The target is a secretion system C-terminal sorting domain-containing protein from a Cytophagales bacterium.

Target sequence: MFRGQEQPLDNDFDRELTLYPNPARDQITLKSNSPLTSVQIIDPTGREIKAWTVEDTEVSLNIAALKPGTYWVRSQDVKGEPSVRTLIVE

Starting binder, a nanobody, with residues numbered sequentially along the chain: QVQLQESGGGLVQAGGSLRLSCAASGSTITLFTVTWYRQAPGKQREWVATMLPSGRAVYASSVEGRFTLSRDNAKNTVYLQMNSLKPEDTAVYYCNLYDPFLSYWGQGTQVTVSS

Modelled complex:
Amino acid sequence: MFRGQEQPLDNDFDRELTLYPNPARDQITLKSNSPLTSVQIIDPTGREIKAWTVEDTEVSLNIAALKPGTYWVRSQDVKGEPSVRTLIVE
Amino acid sequence: QVQLQESGGGLVQAGGSLRLSCAASGSTITLFTVTWYRQAPGKQREWVATMLPSGRAVYASSVEGRFTLSRDNAKNTVYLQMNSLKPEDTAVYYCNLYDPFLSYWGQGTQVTVSS
């Protein structure tokens, strides 16, 4: 992403992206109004530990290999707009 | 090292056409999401269009029907065909190659549409 001060136009912070279930075990689903292009799982130290290239407004992702803990899920849509959600894996 | 070169900008009268190119070297362009943005002086960068690795294209409403993305894999290049150009399309156009690990930008190509 070209770095600059980018702000979403609406104030519904991440409302256009839902992640479920949360907490999760083996699988999560992300739903977005805009087609997603990528999803990354980031551990508590800030390290990217898994990533997918995707092409849909709704994606289901296998997370069975993740150890229990708290993670960040960073996604990006076709416009290059990022969203971040906290994920709890049991 | 992936490098990008945008080209094809120039001066054109309203109603005219230009074709922009985003040529990549150092990696295969089909591995990336390729996005065009534009920025006019004093304005925020605006999303224009995106080509997904599959070749599927998505467009901003302001350009849909007038702009078309295409890709030539042999030349490792994505094109933005811009038809029915309007003065409000005047901007520097930037190409971005993105995957979850890497993001690359070109230096931009100027498009000027005169009335």
């Amino acid at each position: 992403m070209f770095r600059g001060q980018e702000q979403p136009l609406d104030n519904d912070f991440d409302r256009e992206l839902t992640l479920y279930p949360n907490p999760a075990r083996d699988q999560i689903t992300l739903k977005s109004n805009s087609p997603l292009t990528s999803v990354q799982i980031i551990d508590p130290t800030g390290r990217e530990i898994k990533a997918w290239t995707v092409e849909d407004t709704e994606v289901s992702l296998n997370i069975a290999a993740l150890k229990p803990g708290t993670y960040w899920v960073r996604s990006q849509d076709v416009k290059g707009e990022p969203s971040v959600r906290t994920l709890i894996v049991e | 090292q992936v490098q990008l070169q945008e080209s094809g900008g120039g001066l054109v009268q309203a109603g005219g056409s230009l074709r922009l190119s985003c040529a990549a070297s150092g990696s295969t362009i089909t591995l990336f999401t390729v996005t065009w943005y534009r920025q006019a002086p004093g304005k925020q960068r605006e999303w224009v269009a995106t080509m997904l690795p599959s070749g599927r294209a998505v467009y901003a409403s302001s350009v849909e029907g007038r702009f078309t993305l295409s890709r030539d894999n042999a030349k490792n290049t994505v094109y933005l065909q811009m038809n029915s150009l309007k003065p409000e399309d005047t901007a520097v156009y930037y190409c971005n190659l993105y995957d979850p690990f890497l993001s690359y930008w070109g230096q931009g190509t100027q498009v000027t549409v005169s009335s």

Everything said here about structure and binding comes from a structure prediction model, not from measurement, and real binding may differ.

The first design carries one mutation, T50->I, in the binder's second CDR loop. Against the starting binder, T50->I is predicted to leave a far poorer binder. The original T50 uses its side chain to hydrogen-bond the backbone of the target's V78, and it also sits against that residue. With I50, the model no longer settles on a trustworthy placement of the binder. A likely reason is polarity: isoleucine is greasy and has no hydroxyl with which to replace the lost hydrogen bond. The starting binder remains the current lead.

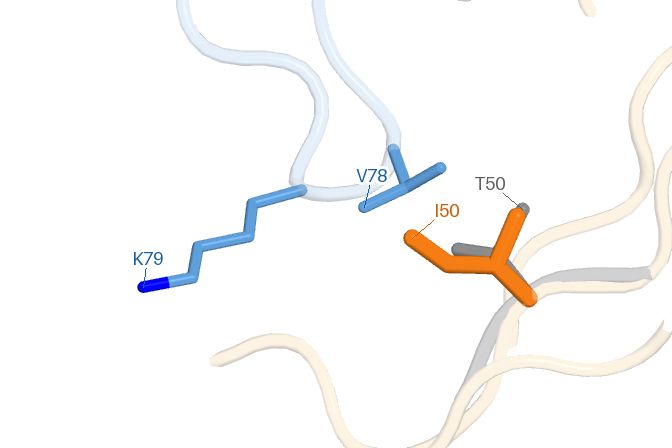
T50->I with the target's V78 and K79, the variant laid onto the earlier pose; the old side chain is gray, the new one orange and the target's residues blue. The close-ups each come from a single predicted structure, whose polar contacts are dashed; only those that persist from model to model count as bonds in the text.

Next comes V58->Y, also in the second CDR loop. Entry — V58->Y, binder against the target: a predicted improvement on the current lead. The old V58 rests against the target's V78 alone. The new Y58 keeps that contact and adds one with P35, in a nearby target loop. Tyrosine is larger and aromatic, so it probably covers more of this greasy patch than valine can. This design becomes the current lead.

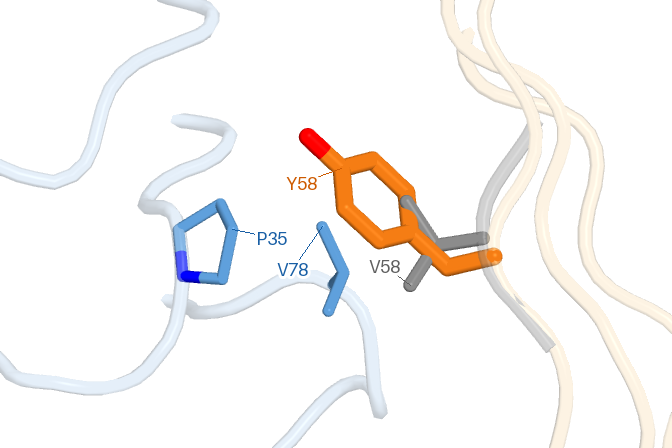
V58->Y in close-up, with the target's P35 and V78.

The third design changes the third CDR loop with L102->A. After L102->A, the binder is expected to bind about as before. L102 has no lasting contact with the target, and neither does A102. Trimming a large side chain to a small one probably costs little when that side chain isn't touching the partner. The lead stays as it was, with Y58 in place and L102 kept.

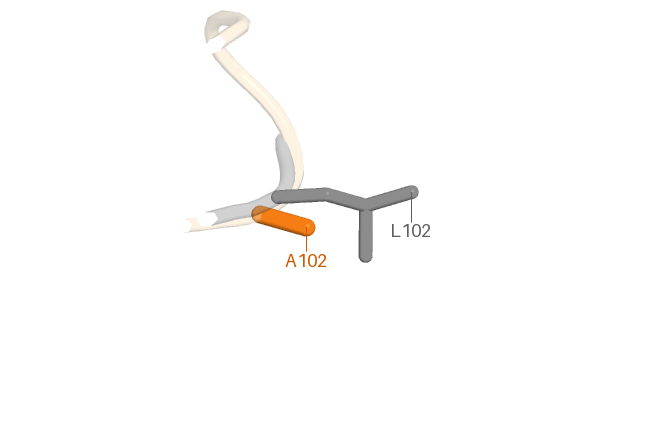
L102->A in close-up, with no target residue near enough to be drawn.

Now the second CDR loop again: tried L52->I; binding to the target drops, per model. In the lead, the binder's L52 lies against two target residues, T37 on a strand and E55 in a loop. I52 keeps E55 but loses T37, and the predicted pose shifts. Leucine and isoleucine are equally greasy and equal in size, so the difference probably lies in shape, since isoleucine branches closer to the backbone. L52 is retained.

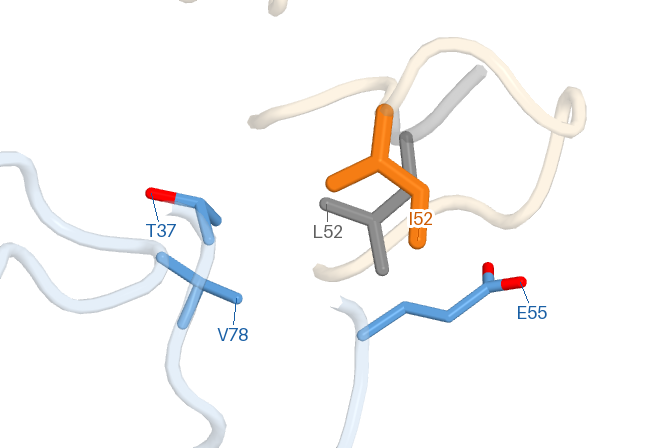
L52->I in close-up, with the target's T37, E55 and V78.

The following design revisits position 58 with Y58->F, which removes only the tyrosine's hydroxyl. Against the current lead, Y58->F is predicted to leave the binder essentially unchanged. Both side chains lie against the target's P35 and V78. This suggests that the aromatic ring does the work here and that the hydroxyl adds little. The lead keeps Y58.

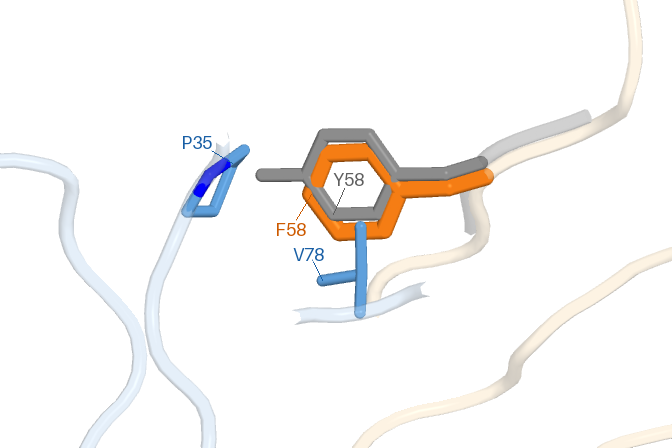
Y58->F in close-up, with the target's P35 and V78.

The next design makes two mutations at once, T33->V in the first CDR loop and Y98->R in the third. Entry — T33->V with Y98->R, binder against the target: a predicted improvement on the current lead. T33 only grazes the target's T37, whereas V33 sits firmly against it. Y98 hydrogen-bonds S38 and lies against Q76; R98 gives up both and instead hydrogen-bonds the backbone of D77 through its side chain. The whole pose shifts as well. Valine's greasier surface and arginine's longer, charged side chain may each help, but the two arrived together, so neither can be given the credit. Both are carried into the new lead.

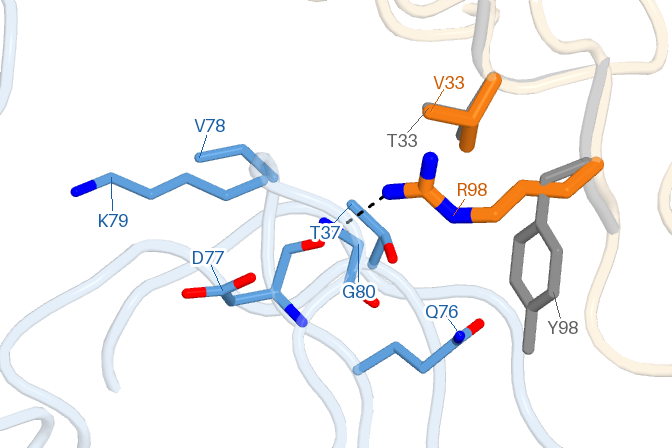
T33->V and Y98->R, the old binder laid onto the new pose, with the target's T37, Q76, D77 and V78 among the residues drawn.

With that lead in place, position 58 is returned to its original residue, Y58->V. After Y58->V, the binder is expected to bind about as before. V58 still meets the target's V78 but no longer reaches P35. The pose shifts, and the binder's W47 picks up new contacts with V78, including a side-chain hydrogen bond to its backbone. Those gains may offset the smaller side chain. So the advantage of tyrosine over valine, seen earlier, seems to depend on the rest of the binder. The lead keeps Y58.

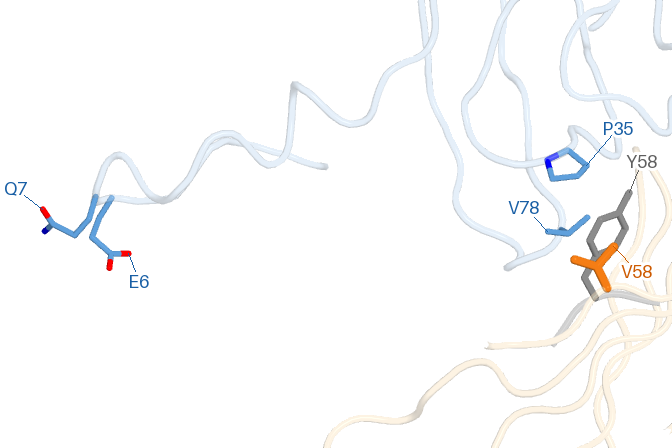
Y58->V in close-up, with the target's P35 and V78 among the residues drawn.

Another double follows: tried T35->S in the first CDR loop together with R56->E in the second; binding to the target drops, per model. Position 35 makes only a faint contact with the target's V78 before and after. R56 has no lasting contact in the lead, but E56 places a negative charge near the target's E55, which is also negative. Repulsion between the two is the likeliest reason, though the pair was not separated. W47 and R98 both gain contacts with V78 as the pose shifts, and the prediction is still poorer. The lead keeps T35 and R56.

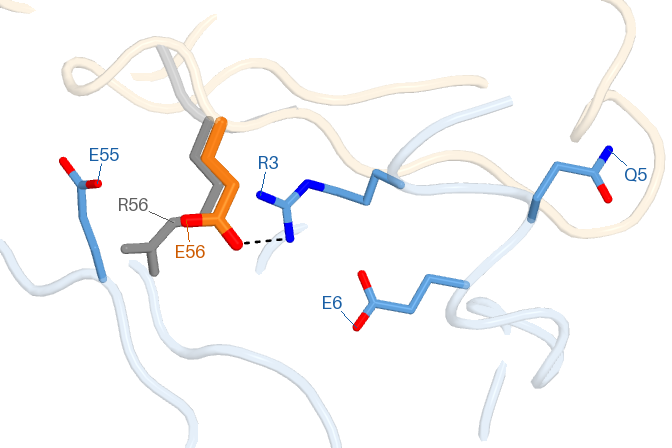
R56->E in close-up, with the target's E55 among the residues drawn.

The next mutation is Y59->N, at the far end of the second CDR loop. Against the current lead, Y59->N is predicted to leave the binder much the same. Neither side chain has a lasting contact with the target, so swapping a large aromatic residue for a small polar one probably matters little to the interface, even though the pose shifts. Y59 stays.

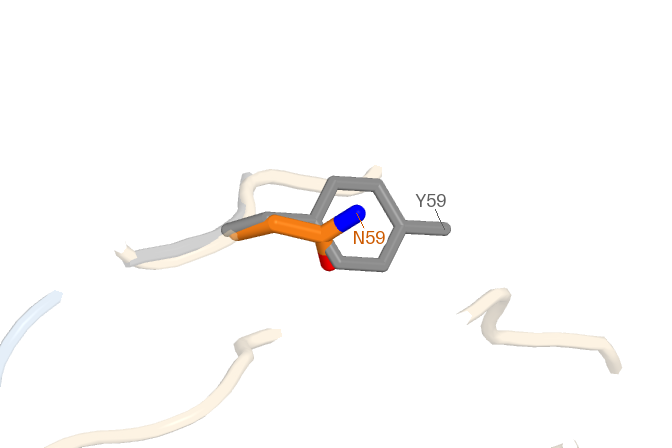
Y59->N, the old binder laid onto the new pose, with no target residue near enough to be drawn.

Then come two mutations away from the contact surface, T30->S in the first CDR loop and A57->T in the second. Entry — T30->S with A57->T, binder against the target: no predicted change of note from the current lead. None of these side chains, old or new, holds a contact with the target. Both swaps are also small ones, which fits the flat result, despite some movement in the pose. The lead keeps T30 and A57.

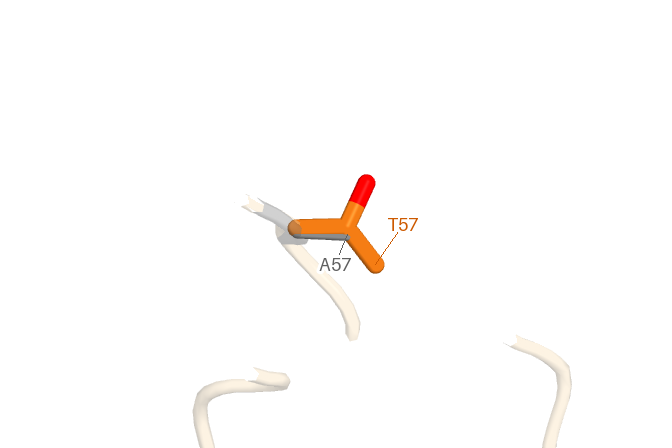
A57->T, the old binder laid onto the new pose, with no target residue near enough to be drawn.

Position 50 returns with a charged residue, T50->D. After T50->D, the binder likely binds far more loosely, by the model's estimate. T50 again supplies a side-chain hydrogen bond to the backbone of the target's V78, along with direct packing. With D50, the model cannot place the binder reliably. Aspartate is close to threonine in size, so its negative charge is the probable problem beside a greasy residue like V78. T50 is kept.

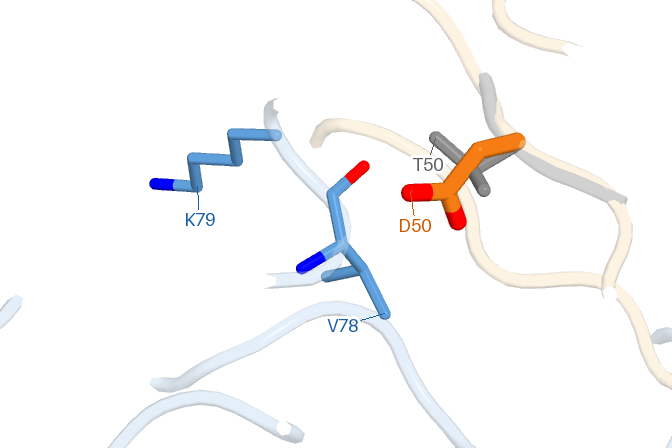
T50->D, the variant laid onto the earlier pose, with the target's V78 and K79.

The next design pairs two mutations in the second CDR loop: tried R56->T with Y59->D; binding to the target drops, per model. T56 grazes the target's E55, while position 59 stays out of contact. Losing a positive charge near the negative E55 may contribute. Y59->N alone made little difference, but aspartate adds a charge that asparagine lacks, so the blame can't be assigned to either mutation. The lead is unchanged.

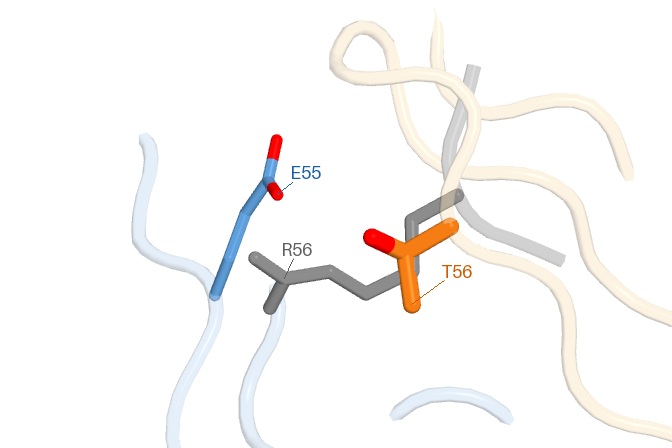
R56->T, the old binder laid onto the new pose, with the target's E55.

Now L52->K and R56->Q are made together. Against the current lead, L52->K with R56->Q is predicted to leave a far poorer binder. L52 rests against the target's E55 in the lead, and R56 has no lasting contact. In the variant, the model has no dependable placement for either new residue. Replacing a greasy side chain with a charged one at position 52 is a plausible cause, but R56->Q came with it and may share in the loss. Both original residues stay.

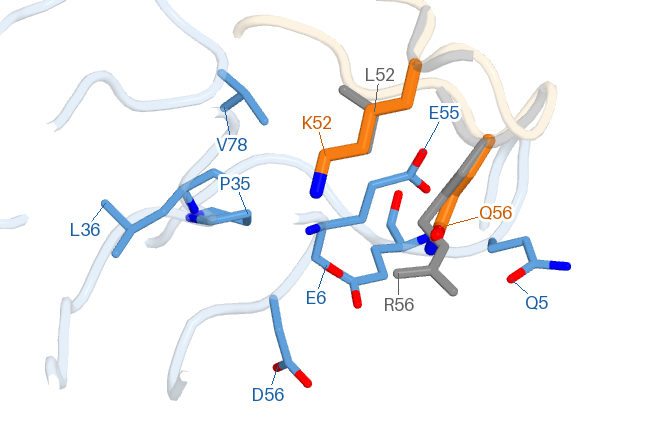
L52->K and R56->Q, the variant laid onto the earlier pose, with the target's P35, E55 and V78 among the residues drawn.

The next mutation, P53->I, sits at the tip of the second CDR loop. Entry — P53->I, binder against the target: a predicted improvement on the current lead. P53 only brushes the target's E55. I53 forms a hydrogen bond to E55 through its own backbone, and the pose shifts. That added bond is the likeliest reason for the gain. I53 joins Y58, V33 and R98 in the new lead.

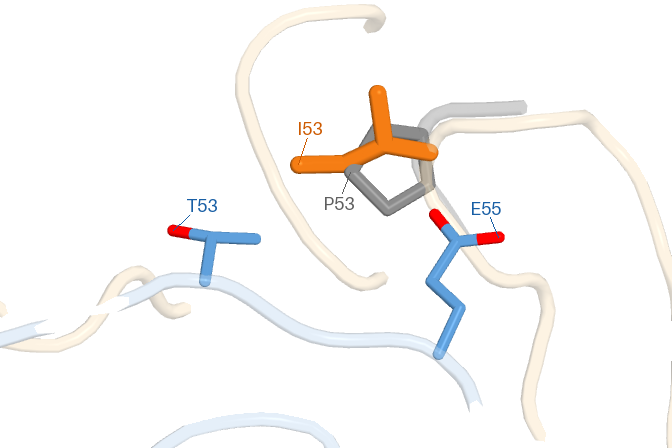
P53->I in close-up, with the target's T53 and E55.

Position 33 is then changed again, V33->P. After V33->P, the binder likely binds far more loosely, by the model's estimate. On paper, P33 looks well placed: it keeps the contact with the target's T37 and adds one with T53. Elsewhere, however, the binder's P100 loses its contact with S38. That may be part of the reason, but the contacts alone don't account for so large a drop. V33 stays.

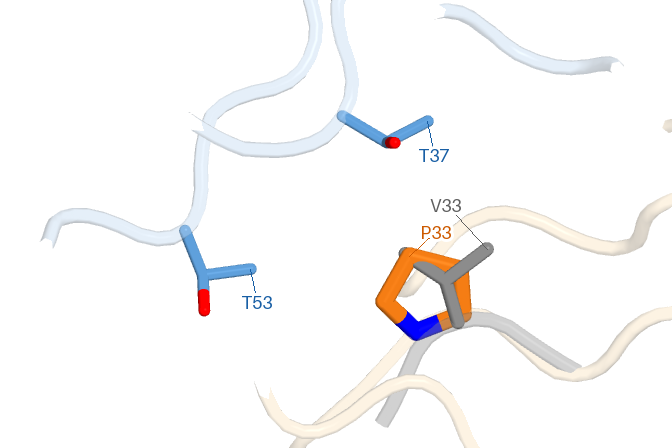
V33->P, the old binder laid onto the new pose, with the target's T37 and T53.

L102->A is now repeated on the newer lead. Tried L102->A; binding to the target holds about steady, per model. As before, neither side chain has a lasting contact with the target. The neighboring F101 gains a contact with the target's E48, yet the prediction hardly moves. The lead keeps L102.

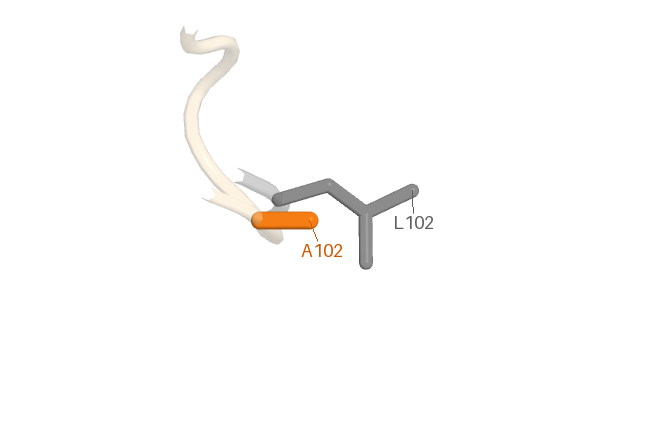
L102->A on the newer lead, with no target residue near enough to be drawn.

Position 50 is changed once more, this time to a long, greasy residue, T50->M. Against the current lead, T50->M is predicted to leave a far poorer binder. The side-chain hydrogen bond to the backbone of V78 is at stake again, and again the model finds no trustworthy pose. Methionine is bulkier than threonine and has no hydroxyl, and either difference could be to blame. T50 stays.

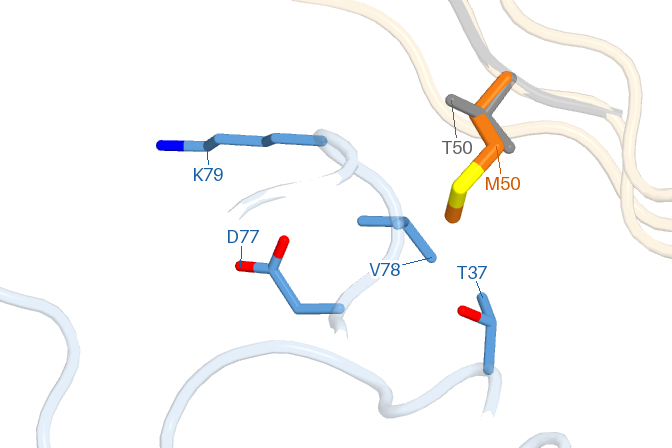
T50->M, the variant laid onto the earlier pose, with the target's T37, D77, V78 and K79.

The next design puts a small polar residue at the loop tip, I53->S. Entry — I53->S, binder against the target: a predicted regression from the current lead. I53 holds E55 with a backbone hydrogen bond, while S53 only grazes it. The loss of that bond probably explains the result, and serine's small side chain offers little to make up for it. I53 is kept.

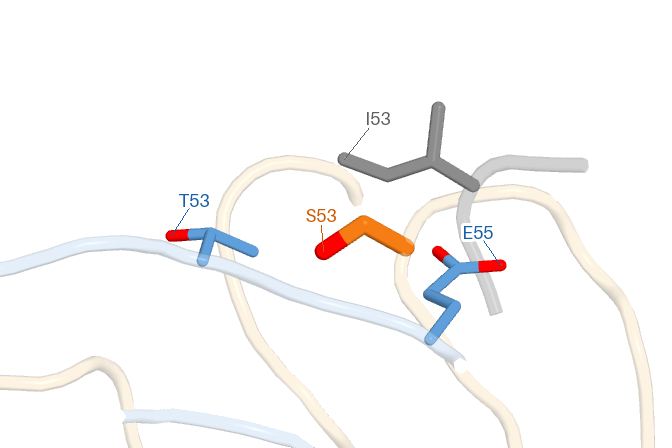
I53->S in close-up, with the target's T53 and E55.

That leaves the design with V58->Y, T33->V, Y98->R and P53->I as the overall best. It is predicted to bind far better than the starting binder, though the model is only moderately confident in its interface.

Final sequence: QVQLQESGGGLVQAGGSLRLSCAASGSTITLFVVTWYRQAPGKQREWVATMLISGRAYYASSVEGRFTLSRDNAKNTVYLQMNSLKPEDTAVYYCNLRDPFLSYWGQGTQVTVSS

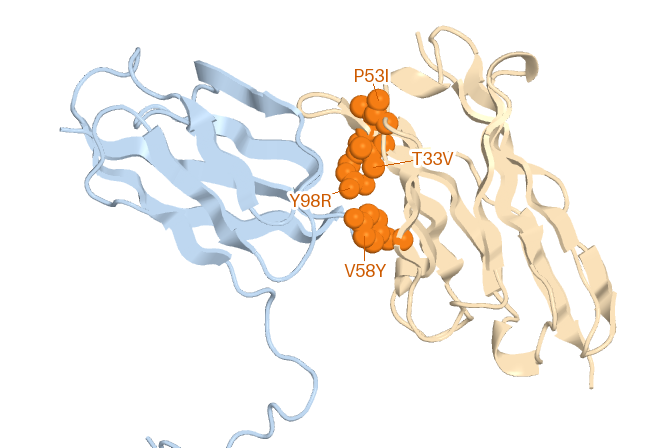
The whole final complex, with the target in pale blue, the binder in pale orange and the side chains that differ from the start shown as orange spheres.

What, then, does this target want from a binder? The predictions favor a second CDR loop that fits closely between the target's V78 and E55. Position 50 is the strictest: threonine holds V78 by both hydrogen bonding and packing, and greasy, bulky or negatively charged replacements all fare far worse. Position 52 favors leucine. Even isoleucine is poorer, and lysine fails badly, although it was tried only alongside another mutation. Position 53 favors isoleucine, whose backbone bonds to E55, over both proline and serine. Position 58 is more forgiving: an aromatic residue covers P35 and V78 well, but valine does about as well in the later lead.

Near E55, it seems wise to avoid negative charge and to keep R56. Every replacement there accompanies a poorer prediction, though always with a second mutation. In the first CDR loop, V33 sits well against T37, and proline should be avoided. In the third, R98 reaches D77, but its benefit was never separated from that of V33. P100 and F101 also touch the target's strands and were never varied, so their side-chain needs remain untested. Positions 30, 57, 59 and 102 lie off the interface and tolerate the mild changes tried, which makes them poor places to look for tighter predicted binding.